The binder covered a β-sheet face of the small ribosomal subunit protein bS6, together with a loop at one edge of the sheet and a helix near the target's C-terminus. This surface mixed exposed methionines and aromatic rings with several arginines. The binder was a 65-residue helical miniprotein that met it mainly through its second helix. All structures and binding effects reported here were computed, and none was measured.

Target sequence: MRHYEIVFMVHPDQSEQVAGMIERYTGSITEAGGTIHRLEDWGRRQMAYPINKLHKAHYVLMNVESEQAVIDELETAFRYNDAVLRNMIMRTKAAITEPSVMMKAKEERSAKREDAAPRAEEAAAE

Starting binder sequence: SRRERLLKKGAKAYKKFLKENPDEKPNAESLYMVAVQFMQDNKAKLSDVGFTSAESLFEYFKKQQ

In silico complex, binder last:
């Protein structure tokens, strides 16, 4: 098995389907004997530059340990899923479990913003 | 080299993004977003430019600012 870092960008109108995508993609990995070392749902975020006049996308970060065949299938799934605007799959040398800089910024923003309570309550319900 | 050319293009894209979007703050979040999106759009692999994660690429771009 090898370590991978995956980022994918989902069309903002399909944001409600992201949880299901995550479950399906991570399920495919774990059922084949892989491991999910880090999973971060960044939510809808402003893109660095527009894609097809879209200014926001829903971003997901995953660090996984998986067989290459499963990752190849995932890459194909991204390519044929019209809701996935962009993806990046990259081999890494080791598992990455530490929260990303994006999650640190999200945590600060959620703690500061009062109207983030519905999402923060769902994340914090654990 | 291809690595140097891609990295220079990435740093230039970030400067352009900040210049064109003055409300955007030069922070880790915006820099990471540019790095990921730019690399995908140019079909570049991080291994081709000698980085082992998107975060290491982000730190490299940060130093170029």
């Amino acid at each position: 098995m090898r370590h991978y870092e995956i980022v994918f960008m989902v069309h903002p109108d399909q944001s409600e389907q992201v949880a299901g995508m995550i479950e399906r993609y991570t399920g495919s990995i774990t059922e084949a004997g892989g491991t999910i070392h880090r999973l971060e749902d960044w939510g809808r975020r402003q893109m660095a530059y527009p894609i097809n006049k879209l200014h926001k996308a829903h971003y997901v970060l995953m660090n996984v340990e998986s067989e290459q065949a499963v990752i190849d299938e995932l890459e194909t799934a991204f390519r044929y899923n019209d809701a996935v605007l962009r993806n990046m799959i990259m081999r890494t040398k080791a598992a990455i479990t530490e929260p990303s800089v994006m999650m640190k910024a999200k945590e600060e923003r959620s703690a500061k913003r009062e109207d983030a309570a519905p999402r923060a309550e769902e994340a914090a319900a654990e | 080299s291809r690595r140097e050319r891609l990295l220079k293009k990435g740093a230039k894209a970030y400067k352009k993004f900040l210049k064109e979007n003055p409300d955007e703050k030069p922070n880790a979040e915006s820099l990471y977003m540019v790095a990921v999106q730019f690399m995908q759009d140019n079909k570049a692999k991080l291994s081709d430019v000698g980085f082992t994660s998107a975060e290491s690429l982000f730190e490299y771009f940060k130093k170029q600012q």

Each candidate was made from, and compared with, the best design so far, termed the template. Mutations always refer to the binder.

The first candidate carried Glu29→Val, replacing a helix 2 residue that formed a salt bridge with target Arg45 and lay against Met102. The predicted strength of binding persisted, and the template was kept. In a shifted pose, Val29 contacted target Trp42, Val101 and Met102, so nonpolar contact may have offset the lost charge pair.

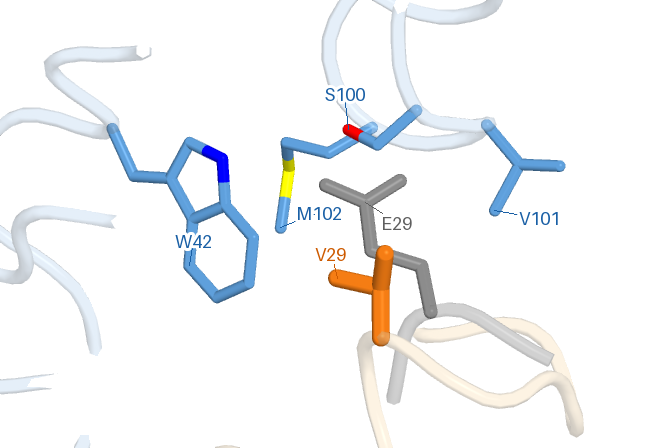
Glu29→Val near target Trp42, Val101 and Met102, with the old side chain gray, the new one orange and target residues blue. The close-ups each come from a single predicted structure, whose polar contacts are dashed; only those that persist from model to model count as bonds in the text.

Gln37→Leu, Asp41→Gln and Leu46→Val were combined in helix 2. Gln37 had hydrogen-bonded to the backbone of target Ala48 and Tyr49, Asp41 had engaged target Tyr49 and Arg86, and Leu46 had touched target Met90. The predictions indicated a likely poorer binder than the template. No reliable pose emerged; the loss of polar anchors was a plausible but unisolated cause.

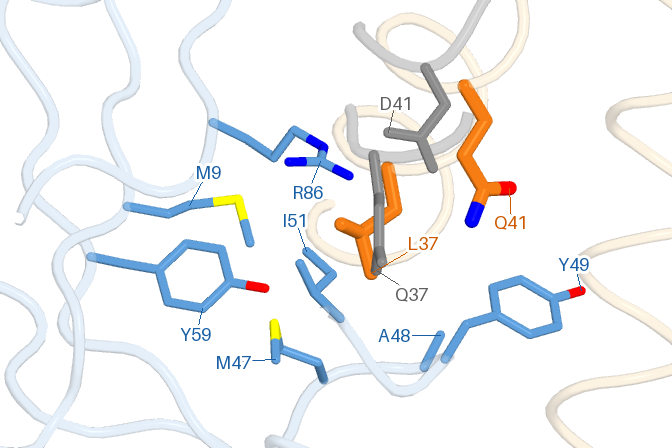
Gln37→Leu and Asp41→Gln near target Ala48, Tyr49 and Arg86.

Ala13→Leu in helix 1 was joined by Ser30→Asn and Met39→Leu in helix 2, all at positions without steady target contact. Predicted binding surpassed that of the template, and this candidate replaced it. The pose shifted, with Leu13 reaching target Tyr49, Leu39 meeting Met88 and Asn30 grazing Met102. Added hydrophobic contact probably helped, although no single mutation could be credited.

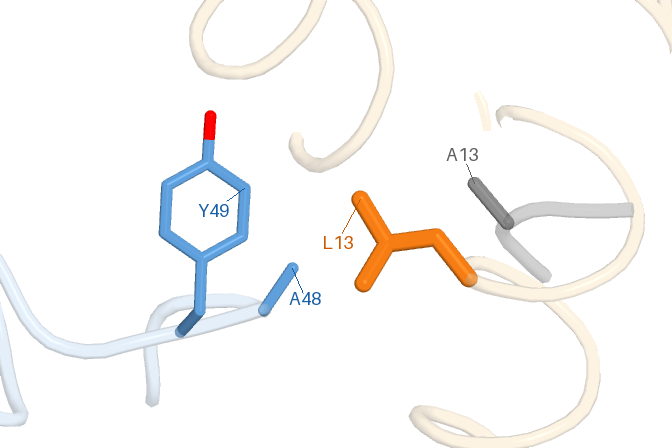
Ala13→Leu near target Ala48 and Tyr49.

The next candidate combined Lys25→Glu, Met33→Lys and Phe38→Ile. Loop residue Lys25 had no steady partner, Met33 lay against target Trp42, Arg45 and Tyr59, and Phe38 brushed target Tyr49. The mutations yielded a binder predicted to be equivalent to the template, and were not retained. As the pose moved, Lys33 gave up the aromatic contacts but touched target Met102 and hydrogen-bonded to the Gln46 backbone, possibly an even exchange.

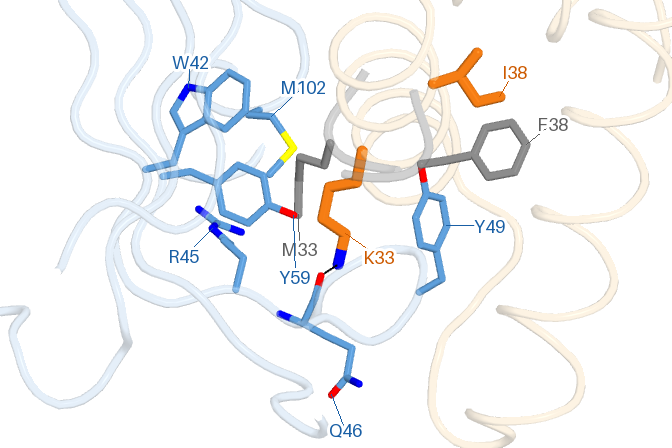
Met33→Lys and Phe38→Ile near target Trp42, Arg45, Gln46 and Tyr49.

Asn30→Trp, Tyr32→Val and Lys45→Phe were then introduced in helix 2. Tyr32 had rested on target Glu5, Val7 and Met88, whereas Asn30 only grazed the target and Lys45 had no steady contact. With these mutations made, the template was predicted to be the better binder by far. The complex could not be modelled with confidence. Losing the ring at position 32 or adding bulk at position 30 may have contributed.

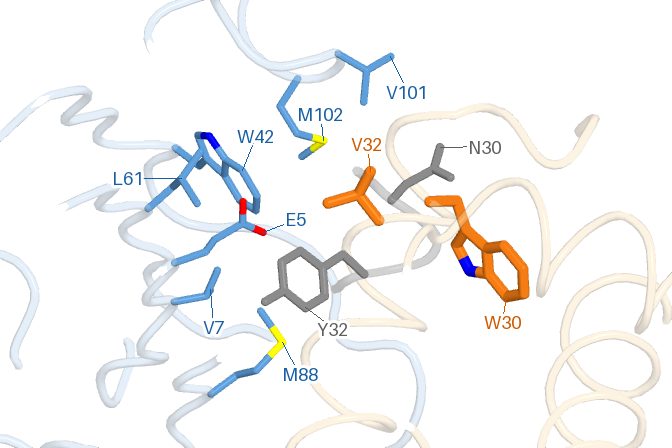
Tyr32→Val and Asn30→Trp near target Glu5, Val7, Met88 and Met102.

Gln37→Ile was tested alone. The glutamine had sat among target Met9, Met47, Tyr49 and Ile51 and hydrogen-bonded to the backbone of Ala48 and Tyr49. The predicted strength of binding shrank sharply, and no dependable pose was found. Despite its hydrophobic neighbours, this position appeared to need an amide that could satisfy the loop backbone, which neither isoleucine nor the earlier leucine could do.

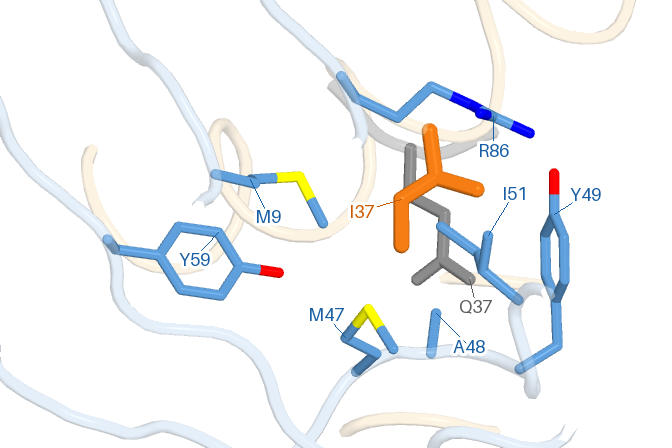
Gln37→Ile near target Met47, Ala48, Tyr49 and Ile51.

Glu24→Met, Ala44→Val and Leu46→Glu followed. Loop residue Glu24 had paired with target Arg45, and at the end of helix 2 Leu46 touched target Met90 while Ala44 had no steady partner. This was likely a poorer binder than the template, according to the predictions. Its placement was uncertain, but removing a salt bridge and putting a charge beside a methionine could each have been costly.

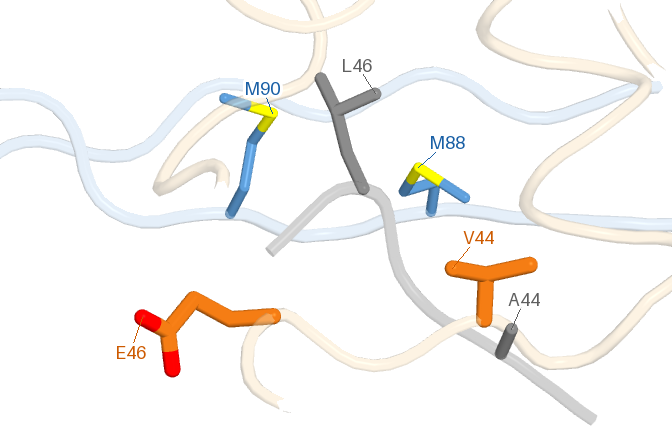
Leu46→Glu and Ala44→Val near target Met88 and Met90.

Phe17→Gln, Asn21→His and Asn27→Val altered helix 1 and the following loop, where the original residues touched target Ala48, Gln46 and Val101, respectively. Predicted binding trailed that of the template by a wide margin. Without a trustworthy pose, the loss could not be traced to any one contact.

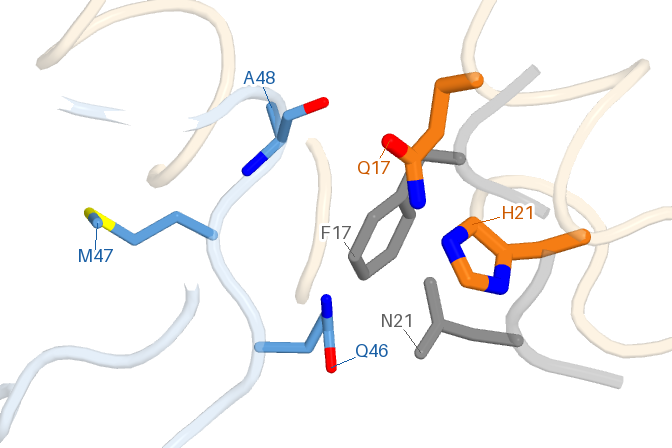
Phe17→Gln and Asn21→His near target Gln46, Met47 and Ala48.

Phe17→Leu changed only the helix 1 residue that lay on target Ala48. It yielded a looser binder in the predictions, with no well-defined pose. Because leucine is also hydrophobic, the size or flat shape of the ring seemed to matter.

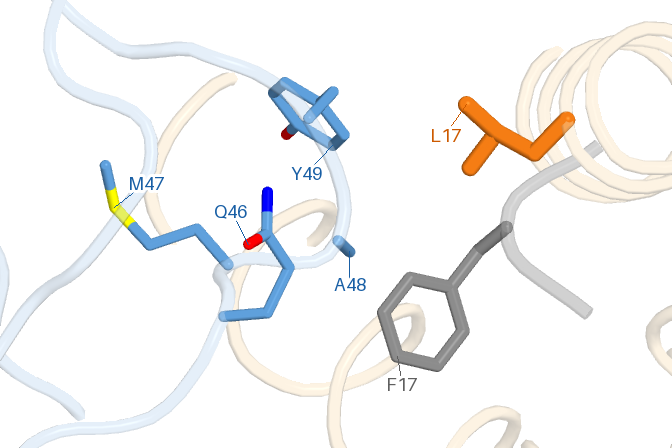
Phe17→Leu near target Gln46, Met47, Ala48 and Tyr49.

Leu39→Gln replaced a helix 2 residue in contact with target Met88. With this mutation, the template was predicted to be outperformed, and the candidate took its place. Gln39 still touched Met88, but the pose shifted: binder Asn21 hydrogen-bonded to target Gln46, and binder Glu29 took over the Arg45 salt bridge from Glu24. The gain may have reflected this repositioning, since the local contact did not explain it.

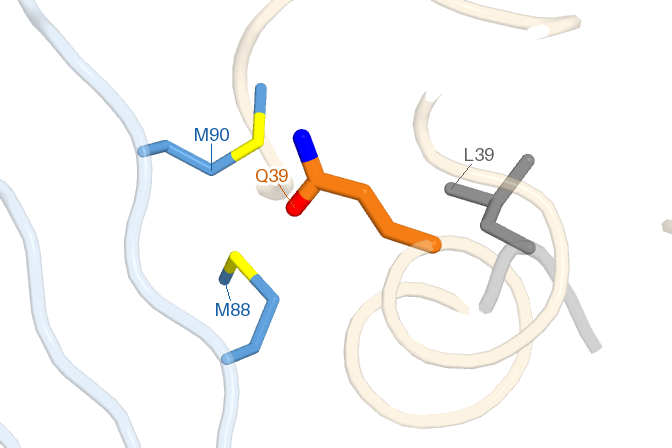
Leu39→Gln near target Met88 and Met90.

Val36→Ala shortened a residue in the middle of helix 2 that rested on target Trp42. The computed strength of binding shrank greatly, and the binder had no convincing placement. The missing methyl groups probably left a gap at the centre of the interface.

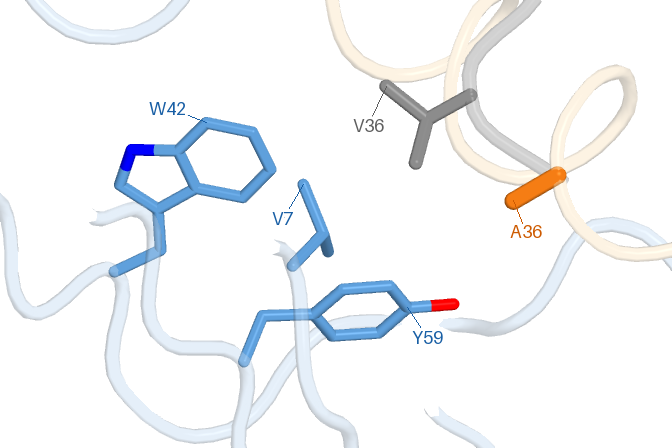
Val36→Ala near target Val7, Trp42 and Tyr59.

Tyr32→Thr replaced the ring that now lay against target Trp42, Val101 and Met102. The result was predicted to be a poorer binder than the template. Thr32 touched only target Val7, and the shifted pose lost the interactions of binder Asn21 with target Gln46 and binder Glu29 with target Arg45. A small side chain apparently could not span the space between the target's sheet and helix.

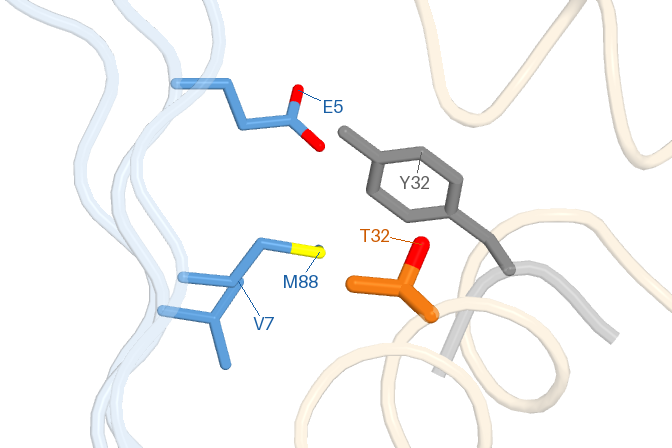
Tyr32→Thr near target Glu5, Val7 and Met88.

Tyr32→Phe, Gln40→Met and Glu55→Asp came next. Tyr32 had the contacts just described, Gln40 touched target Met88, and Glu55 in helix 3 paired with target Arg38 near the like-charged Glu5. Predicted binding surpassed that of the template, and all three mutations were carried forward. Phe32 kept the ring's contacts and added target Ser100, Asp55 behaved like its predecessor, and Met40 spread across target Val7, Met9, Arg86, Asn87 and Met88. This broader packing was a plausible source of the gain, though it was not tested alone.

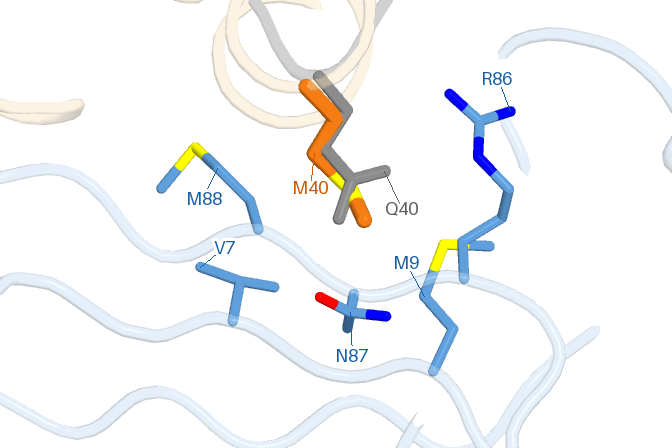
Gln40→Met near target Val7, Met9, Arg86 and Met88.

Phe17→Val, Asp41→Phe and Lys43→Trp were made together. Phe17 had covered target Gln46, Met47 and Ala48, Asp41 had bonded to target Tyr49 and Arg86, and Lys43 had crossed target Met88 and Met90 while hydrogen-bonding to the Ile89 backbone. The mutations yielded a binder predicted to be looser. Val17 lost steady contact, and although both new rings lay against the target, they evidently did not make up for the lost contacts and polar bonds.

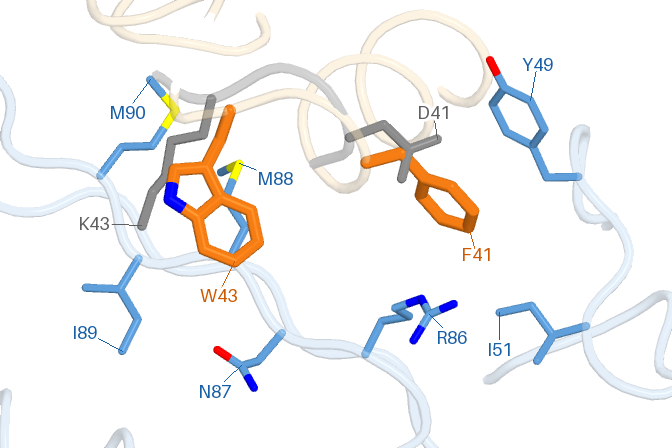
Lys43→Trp and Asp41→Phe near target Tyr49, Arg86, Met88 and Met90.

Phe17→Met placed a flexible chain where the ring had covered target Gln46 to Ala48. With this mutation, the template was expected to remain the better binder. Met17 only skimmed Ala48, which again suggested that this loop was best covered by a broad, rigid side chain.

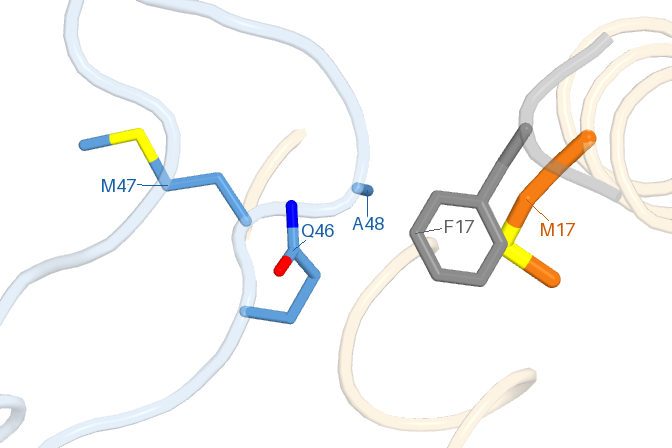
Phe17→Met near target Gln46, Met47 and Ala48.

Gln39→Leu reversed an earlier mutation, at a residue that by now hydrogen-bonded to target Glu5 and touched Met88 and Met90. The predicted strength of binding grew substantially, and this candidate became the template. Leu39 kept both methionine contacts, and binder Asn21 gained packing against target Gln46. Since the opposite exchange had been favored earlier, the preference seemed to depend on context. Leucine may have suited the new pose and the neighbouring binder Met40, although the contacts did not explain the size of the gain.

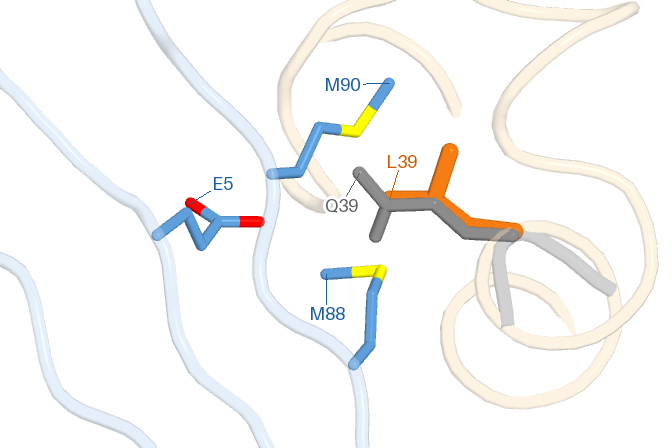
Gln39→Leu near target Glu5, Met88 and Met90.

Phe17→Lys, Asp41→Leu and Asp55→Leu replaced the ring on the target loop and the acidic partners of target Arg86 and Arg38. The predictions pointed to a far poorer binder than the template. Lys17 made no steady contact, Leu41 retained only packing against target Tyr49, and Leu55 scarcely reached target Val101. Losing the ring and both salt bridges probably outweighed any relief of repulsion from target Glu5.

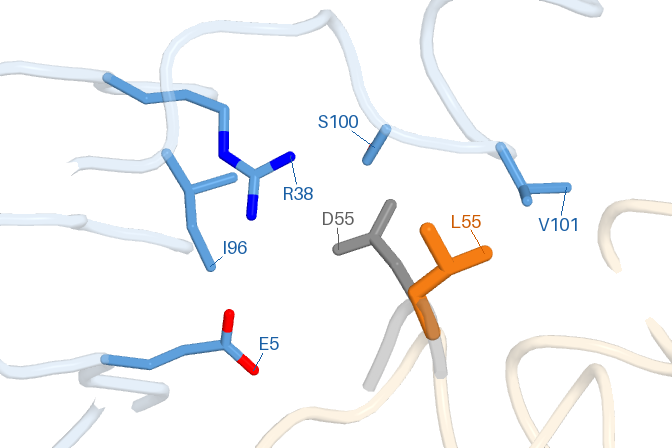
Asp55→Leu near target Glu5, Arg38 and Val101.

Phe17→Val was combined with Glu29→Gln and Ser53→Tyr. Phe17 had covered the target loop, Glu29 had paired with target Arg45 and Arg109 while touching Met102 and Ala105, and loop residue Ser53 had brushed target Glu5 and Ile96. Predicted binding trailed far behind that of the template. Tyr53 packed more fully and Gln29 hydrogen-bonded to the target Met102 backbone, but the salt bridges and the contacts of binder positions 17 and 21 disappeared, probably at greater cost.

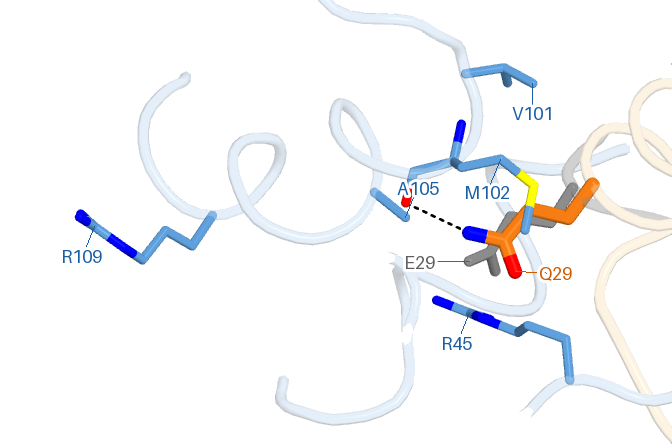
Glu29→Gln near target Arg45, Met102 and Arg109.

Glu29→Asp kept the charge but shortened the side chain that bridged target Arg45 and Arg109. It yielded a looser binder in the predictions. Asp29 touched only target Met102 and apparently could not reach either arginine. Valine had been tolerated here in the starting design, but it had found additional nonpolar contacts in a different pose.

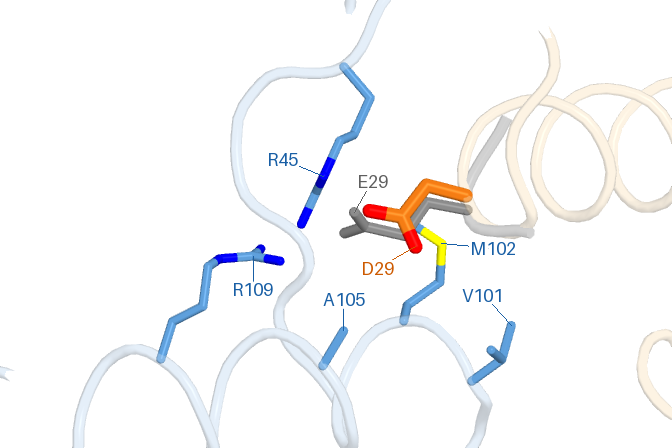
Glu29→Asp near target Arg45, Met102, Ala105 and Arg109.

The best design overall was the Gln39→Leu candidate, which differed from the start by Ala13→Leu, Ser30→Asn, Tyr32→Phe, Met39→Leu, Gln40→Met and Glu55→Asp. It was predicted to bind far better than the starting design, through a confidently modelled interface.

Final binder sequence: SRRERLLKKGAKLYKKFLKENPDEKPNAENLFMVAVQFLMDNKAKLSDVGFTSADSLFEYFKKQQ

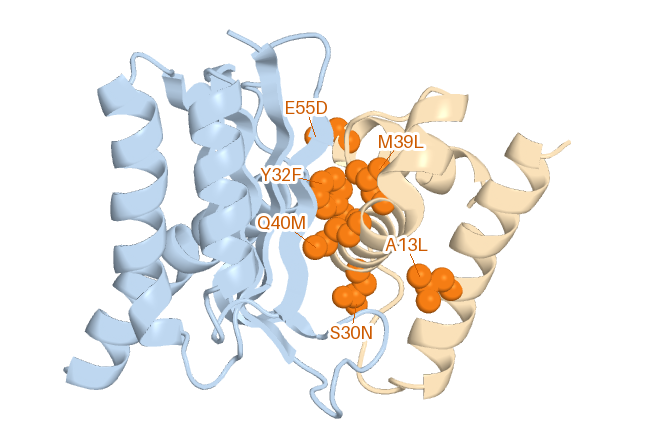
The final complex, with the target pale blue, the binder pale orange and side chains that differ from the start as orange spheres.

Overall, the predictions favored a hydrophobic stripe along binder helix 2: an aromatic ring at position 32 between target Trp42 and the C-terminal helix, valine at 36 over target Val7 and Trp42, and Leu39 and Met40 together around target Met88. At the target's Gln46–Tyr49 loop, they favored phenylalanine at binder position 17, accompanied by Leu13, and a hydrogen-bonding glutamine at 37. Around the rim, they favored acidic groups facing arginines, with binder Glu29 long enough to reach target Arg45 and Arg109, binder Asp41 at target Arg86 and binder Asp55 at target Arg38, although the last two were changed only alongside other mutations. The predictions disfavored small side chains at positions 32 and 36, every non-aromatic replacement tried at 17, aliphatic residues at 37 and a shortened acid at 29.